Scientist: Which surface does this minibinder cover on its target, a bacterial GmrSD restriction endonucleases N-terminal domain-containing protein?

Target: MEESFPLDLKEELSESGEKIGIEAELEEDTIQPFDPQEISIQQRNVAMDVIIRRLRQGSIQLAPSFQRKEVWNSTRKCRLIESLMLKIPLPMFYVAADEEGNWEVVDGLQRLSTIRDFIIGNKDGVRLQLKNLEFLGSKYDGKTFAAIENDINEQKLVNDIYETEMRFTVINPRDS

Starting binder: LTPLERGEAIYILVKHYAKNMSEKEKKKFLKKIAKSKAGKEMAEFLKKDGTPEAKKFLKELEAQ

A model of the two together, with the target as the first chain:
């Protein structure tokens, strides 16, 4: 028996304190797409600390190879990090949550991959080296986050980066 | 979330799944969505967005 109530087909209307929503139950199987009547959608602000924890755990799933059709060059990656360092808001991220609470990236894959490469490092542990920055190059070109973290004079920047809240739309295809 | 924000999120999700479907699978998928409340919210977003991609996708959705 599924853990949801037997009437997983939600009413469109719940009145007084009830919400009208479309909730879609989705399976991860490509032959059984989500149920568009069971989608639950939430917007959340997510701190960088949480994003990094999820990336380390694998609970934010960076896409399979076929979803990496476009790969950013190093200059574009570094300009994204510069925006983060300048506290310029990044565009909304879109993720789909599975039953275990893991997030599949629907939109924002290159941006999250770049953040991982900068703060954690790539699969080989190599961190993105900043270069070709538009505004901060005189101070930060040539540096990695590791160098910045180890500089006692950069504690505020490091704290600001980890405390940055990013906007996520979390789509729950089956948790009505 | 506003109805337009919901519509945009639904569009992004639908595109995400549809891009790896065969044409036969895509028609079945869009037919089910077109009849749903989610599909109607997506259609309203697509009408307001007005980009060429949005107009093309809206035509596909409405053909169901």
């Amino acid at each position: 028996m599924e853990e949801s109530f037997p009437l997983d087909l939600k009413e469109e209307l719940s009145e007084s304190g009830e919400k009208i929503g479309i909730e879609a139950e989705l399976e991860e199987d490509t032959i059984q797409p989500f149920d568009p009547q069971e989608i639950s959608i939430q917007q959340r602000n997510v701190a960088m600390d949480v994003i990094i924890r999820r990336l380390r755990q694998g609970s934010i799933q960076l896409a399979p190879s076929f979803q990496r059709k476009e790969v950013w060059n190093s200059t574009r990656k570094c300009r994204l990090i510069e925006s983060l360092m300048l506290k310029i808001p990044l565009p909304m991220f879109y993720v789909a949550a599975d039953e275990e609470g893991n997030w599949e990236v629907v939109d924002g894959l290159q941006r999250l991959s770049t953040i991982r490469d900068f703060i954690i490092g790539n699969k080989d542990g190599v961190r993105l080296q900043l270069k070709n920055l538009e505004f901060l190059g005189s101070k930060y070109d040539g540096k990695t986050f590791a160098a910045i973290e180890n500089d006692i004079n950069e504690q505020k920047l490091v704290n600001d980066i980890y405390e940055t809240e990013m906007r996520f739309t979390v789509i729950n295809p089956r948790d009505s | 979330l506003t109805p337009l924000e919901r519509g945009e999120a639904i569009y992004i999700l639908v595109k995400h799944y549809a891009k790896n479907m065969s044409e036969k699978e895509k028609k079945k998928f869009l037919k089910k969505i077109a009849k749903s409340k989610a599909g109607k919210e997506m259609a309203e977003f697509l009408k307001k967005d007005g980009t060429p991609e949005a107009k093309k996708f809206l035509k596909e959705l409405e053909a169901q």

Colleague: A largely hydrophobic patch of target strands, including I41, Y94, V106 and I171, plus acidic E104 and a loop carrying P33, F34 and P36. All structures and binding outcomes here are computed predictions, not measurements.

Scientist: Binder H16 touches target E104 and V106, and F29 touches target P33 and F34. How does H16->Y/F29->L compare with the start?

Colleague: Its predicted affinity is higher, making it the incumbent, the design to build on. In a shifted pose, Y16 keeps histidine's hydrogen bond to target E104 and adds target F66, while L29 retains only target F34. The larger ring may help, though neither substitution is isolated.

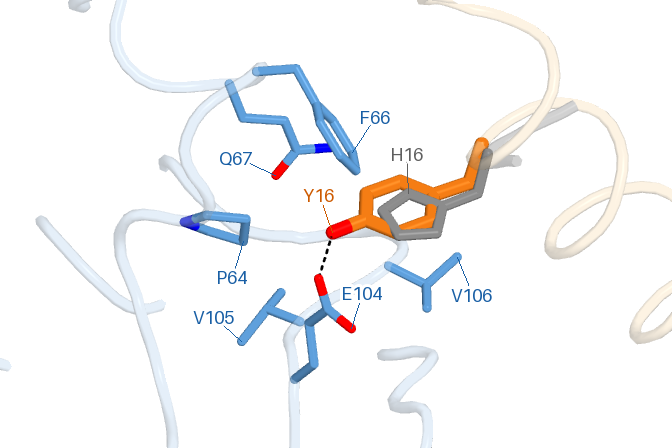
H16->Y near target F66, E104 and V106, with the old side chain gray, the new orange and target residues blue. These views use one predicted model apiece and draw its polar contacts as dashes; the text follows the consensus of the predictions, so the two can differ.

Scientist: Binder A9 sits against target I41, Y94 and I171, and S36 against target P36. Would A9->H/S36->N help or hurt?

Colleague: Hurt badly, by prediction. No reliable pose emerges; histidine may not fit where alanine does.

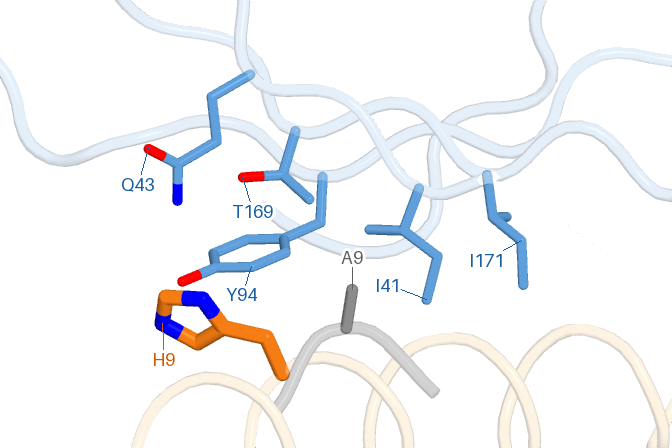
A9->H near target I41, Y94 and I171.

Scientist: Binder L1, R6 and A9 touch target I41, and V14 touches target F34. Can I order L1->I/R6->N/A9->V/V14->L without losing binding?

Colleague: No, predicted binding drops sharply. With the pose uncertain, contacts cannot identify a culprit.

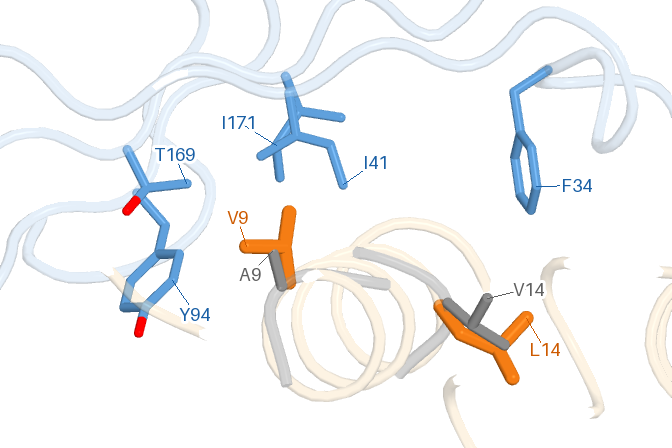
A9->V/V14->L overlaid on the earlier pose, near target F34, I41 and Y94.

Scientist: Binder E5 grazes target Q43, and K19 has no stable partner. Does E5->I/K19->E leave binding intact?

Colleague: Yes, and predicted binding improves, so both substitutions carry forward. Neither first-helix position gains contacts, and binder L1 loses target Q42, so contacts don't explain it.

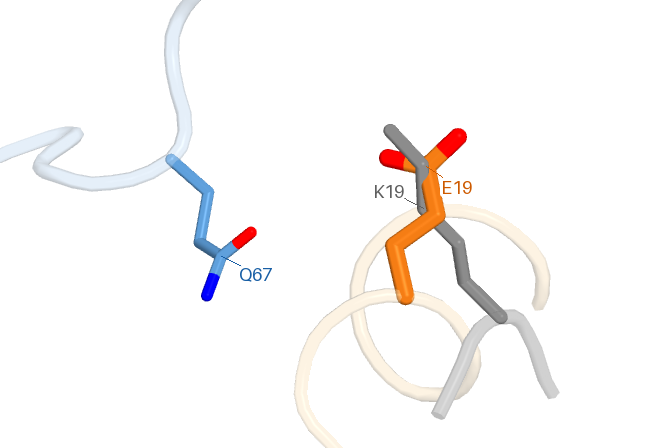
K19->E near target Q67.

Scientist: Binder E8 brushes target Y94, while L13 meets target F34 and I171. Would E8->I/L13->M make a poorer binder?

Colleague: Yes, a far poorer one in the prediction. There is no dependable pose, and either substitution could be responsible.

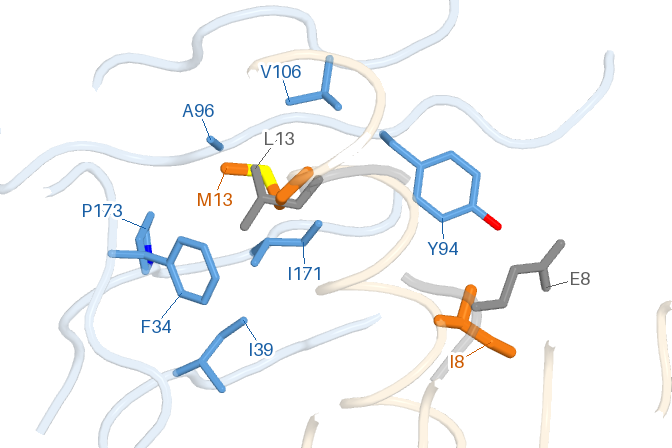
E8->I/L13->M overlaid on the earlier pose, near target F34, Y94 and I171.

Scientist: Binder R6 and A9 both lean on target I41. How does R6->M/A9->F compare with the incumbent?

Colleague: Its predicted affinity falls far short. Its placement is unresolved, but phenylalanine plausibly crowds the first helix off the target's strands.

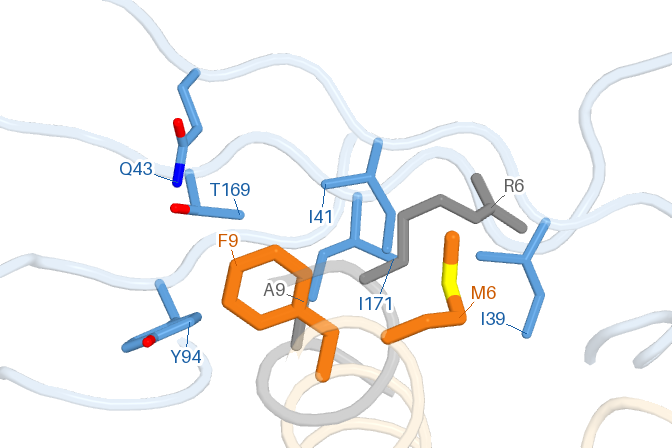
R6->M/A9->F near target I41, Y94 and I171.

Scientist: Binder L1 touches target I41 and Q43, and R6 shares target I41. Would L1->N/R6->D help or hurt?

Colleague: It is predicted to hurt greatly. The pose shifts: D6 hydrogen-bonds to target Q43, but N1 has no lasting contact and A9 loses target I171. Short polar side chains probably cover isoleucine poorly.

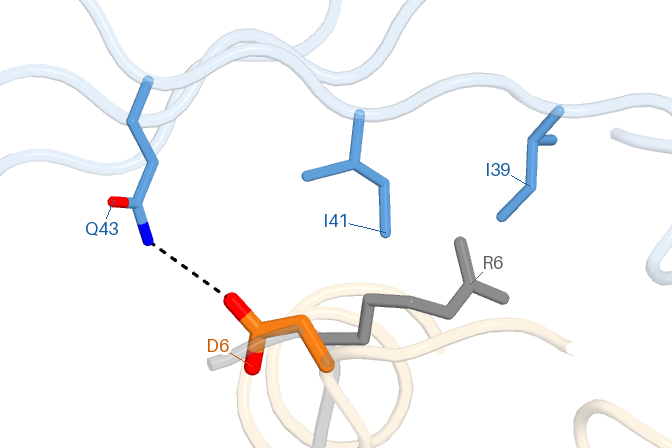
R6->D near target I41 and Q43.

Scientist: Binder Y16 contacts target E104 and V106, and K28 contacts target D29. Can I safely order Y16->H/K28->E?

Colleague: No, binding is expected to drop. H16 keeps the hydrogen bond to target E104 but not the packing against it, and E28 disengages. Reduced packing or repulsion from target D29 could contribute.

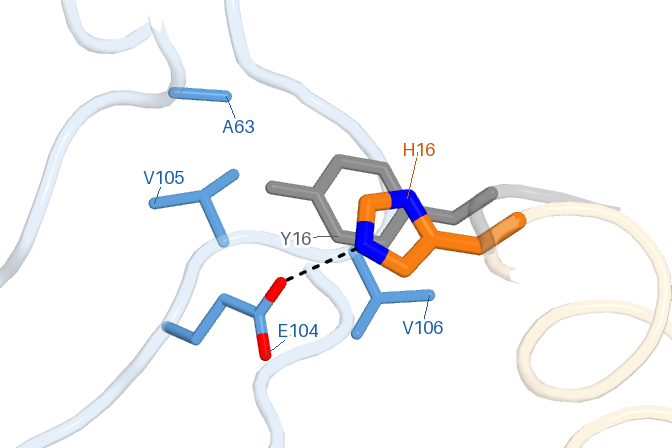
Y16->H near target E104 and V106.

Scientist: With binder L1 on target I41 and Q43, and Y16 bonded to target E104, does L1->F/Y16->T leave binding intact?

Colleague: No, it severely impairs predicted binding. F1 finds no regular partner; T16 touches target F66 and V106 but loses the hydrogen bond, probably being too short.

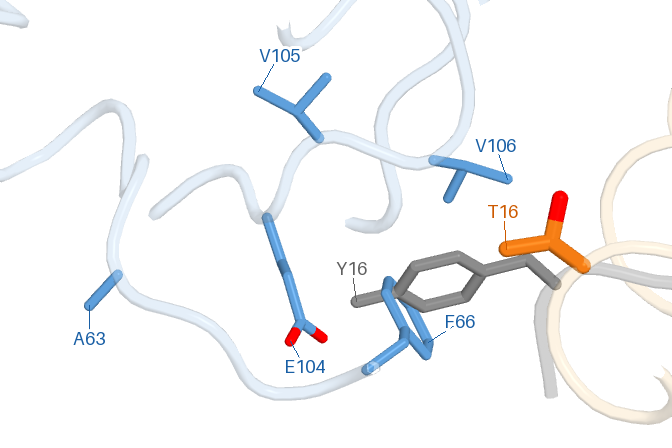
Y16->T near target F66, E104 and V106.

Scientist: Binder I12 rests on target Y94, which binder E8 only skims. Would E8->I/I12->T make a poorer binder?

Colleague: Yes, much poorer, as modelled, with no trustworthy pose. Threonine may cover the ring less well, though E8->I also appears in an earlier losing variant.

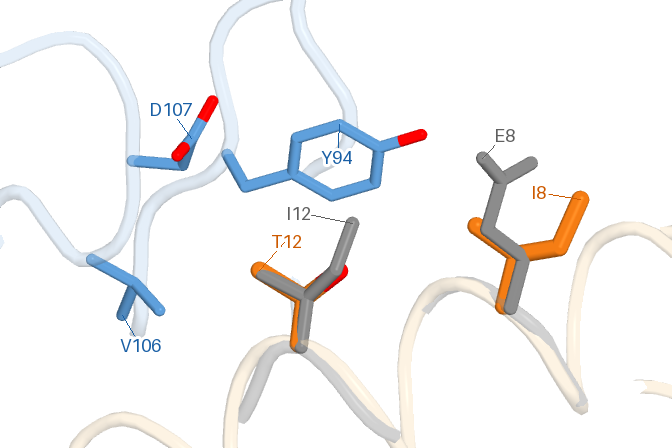
E8->I/I12->T overlaid on the earlier pose, near target Y94 and V106.

Scientist: Binder R6 touches target I41, and I33 touches target F34. How does R6->H/I33->A compare?

Colleague: Far below the incumbent in predicted affinity. The binder shifts, H6 retains target I41, and A33 only grazes target P36. The second helix may need more hydrophobic bulk there.

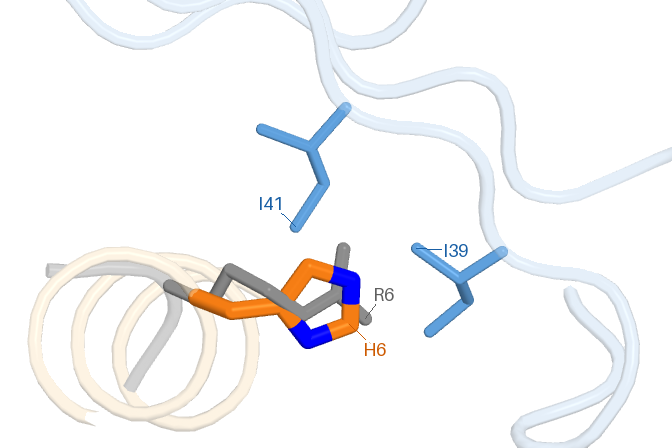
R6->H near target I39 and I41.

Scientist: Binder A9 nestles among target I41, Y94 and I171, while K28 meets target D29. Would A9->G/K28->M help or hurt?

Colleague: Hurt considerably, the prediction says. G9 hardly reaches those partners, M28 just brushes target Q32, and binder I10 loses target I41. Glycine removes a methyl group and may loosen the helix.

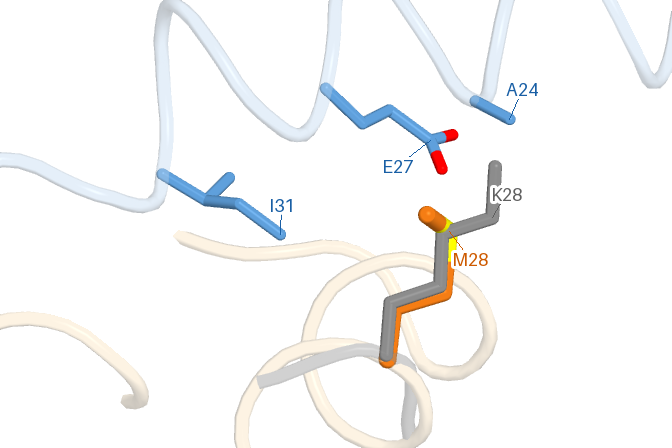
K28->M near target E27 and I31, with the old binder overlaid on the new pose.

Scientist: Binder R6 lies against target I41, and L13 against target F34 and I171. Can I order R6->K/L13->R without losing binding?

Colleague: No, expect a steep drop. No pose is convincing; burying arginine's charge among hydrophobic residues is a likely cost.

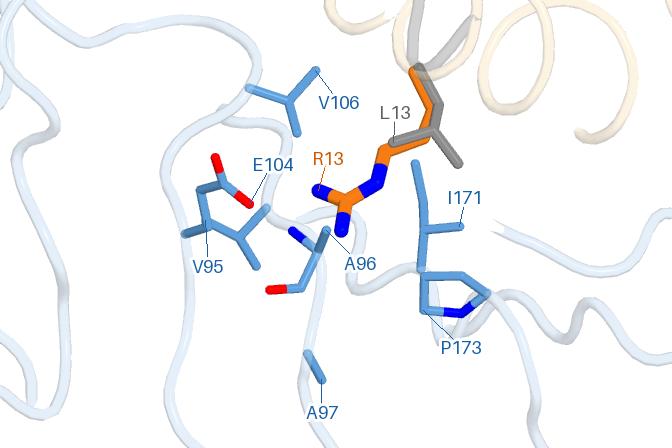
L13->R overlaid on the earlier pose, near target A96, V106 and I171.

Scientist: Binder A9 contacts target I41, Y94 and I171, while M21 lacks a consistent partner. Does A9->Y/M21->V preserve binding?

Colleague: No, computed binding is far weaker. The pose is uncertain, but bulk at binder position 9 is again suspect.

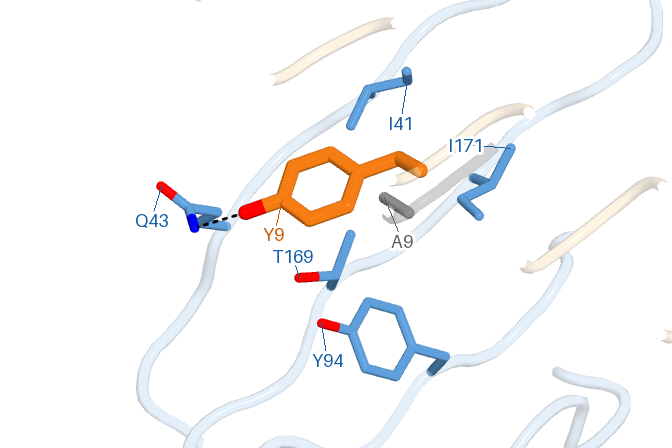
A9->Y near target I41, Y94 and I171.

Scientist: Binder A9 and I10 touch target I41, V14 touches target F34, and M21 is unengaged. Suppose A9->V/I10->F/V14->H/M21->R were present. Would binding suffer?

Colleague: Yes, heavily, by prediction. In a shifted pose, V9 loses target Y94, F10 moves to target P36 and I39, and R21 grazes target I31. Binder H14 scarcely reaches target F34 and binder L29 leaves it, suggesting disrupted hydrophobic packing.

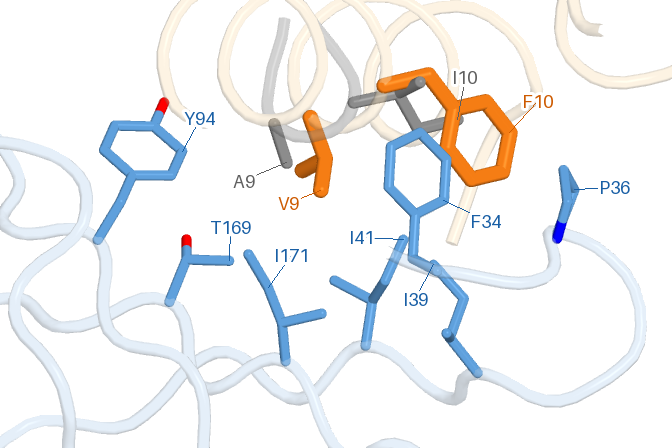
A9->V/I10->F near target P36, I39, I41 and I171.

Scientist: Binder I10 meets target I41, and K28 meets target D29. How does I10->Y/K28->H compare with the incumbent?

Colleague: It falls short in predicted affinity. Y10 adds target I39, and H28 and Y17 hydrogen-bond to target T30 and E104 respectively. However, binder A9 loses target I171, which may outweigh those gains.

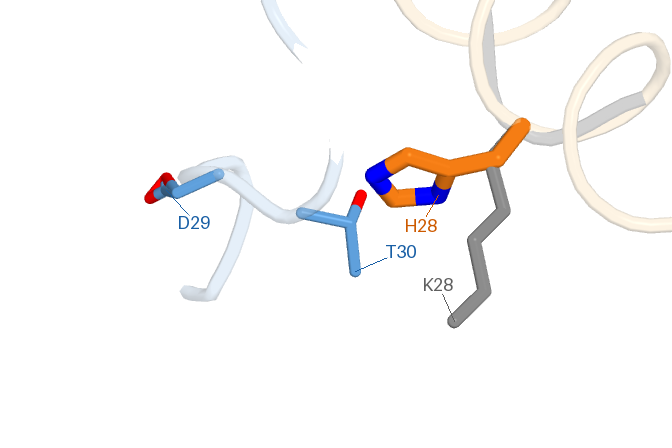
K28->H near target D29 and T30, with the old binder overlaid on the new pose.

Scientist: Binder L13 touches target F34 and I171, I33 touches target F34, and A18 and E25 have no stable contacts. Would L13->M/A18->F/E25->Q/I33->L help or hurt?

Colleague: Help, as predicted, so it becomes the incumbent. M13 adds target I39 and P173, F18 reaches target F34, L33 spans target F34 and P36, and Q25 grazes target E27. Binder Y17 also hydrogen-bonds to target E104. Fuller hydrophobic coverage of the loop may explain the gain, though no substitution earns sole credit. Methionine's presence here casts more suspicion on E8->I.

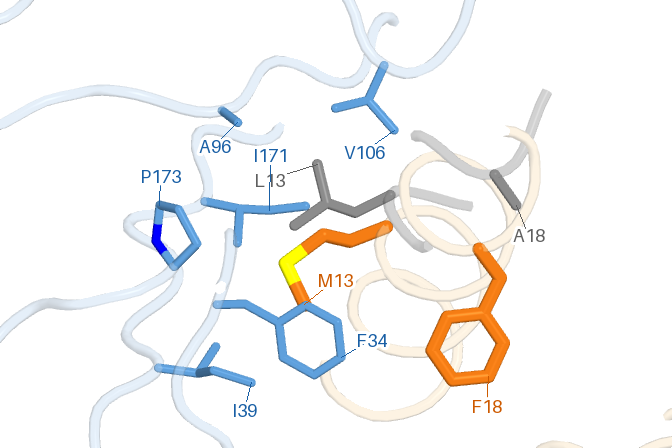
L13->M/A18->F near target F34, I39, I171 and P173.

Scientist: Which design is best overall?

Colleague: That one, predicted to bind far better than the start. It carries E5->I/L13->M/H16->Y/A18->F/K19->E/E25->Q/F29->L/I33->L.

Final binder: LTPLIRGEAIYIMVKYYFENMSEKQKKKLLKKLAKSKAGKEMAEFLKKDGTPEAKKFLKELEAQ

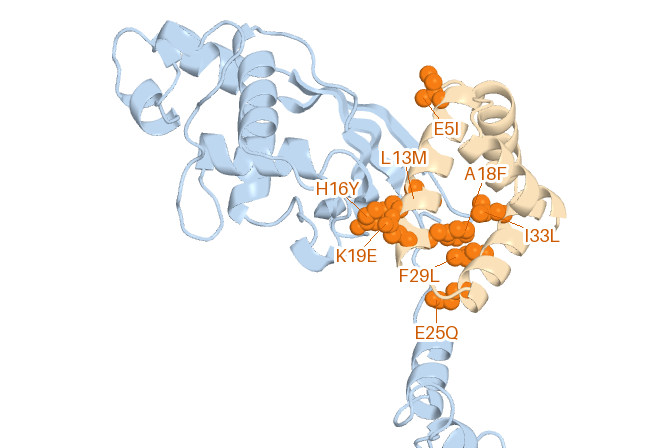
The final complex, with the target pale blue, the binder pale orange and side chains differing from the start as orange spheres.

Scientist: What does this target want from a binder?

Colleague: The predictions favor a helix lying close against the strands, with alanine at binder position 9 facing target I41, Y94 and I171. Around it, binder L1, I10, I12 and the long chain of R6 supply nonpolar packing. They favor tyrosines at binder positions 16 and 17 to hydrogen-bond with target E104, and hydrophobic side chains at binder positions 13, 14, 18, 29 and 33 around target F34 and its loop.

Since substitutions come in groups, the cautions are inferences. In the binder, avoid enlarging or shrinking A9, putting a charge at 13, shortening 16 or 33, placing isoleucine at 8, or trading packing against target I41 for short polar side chains.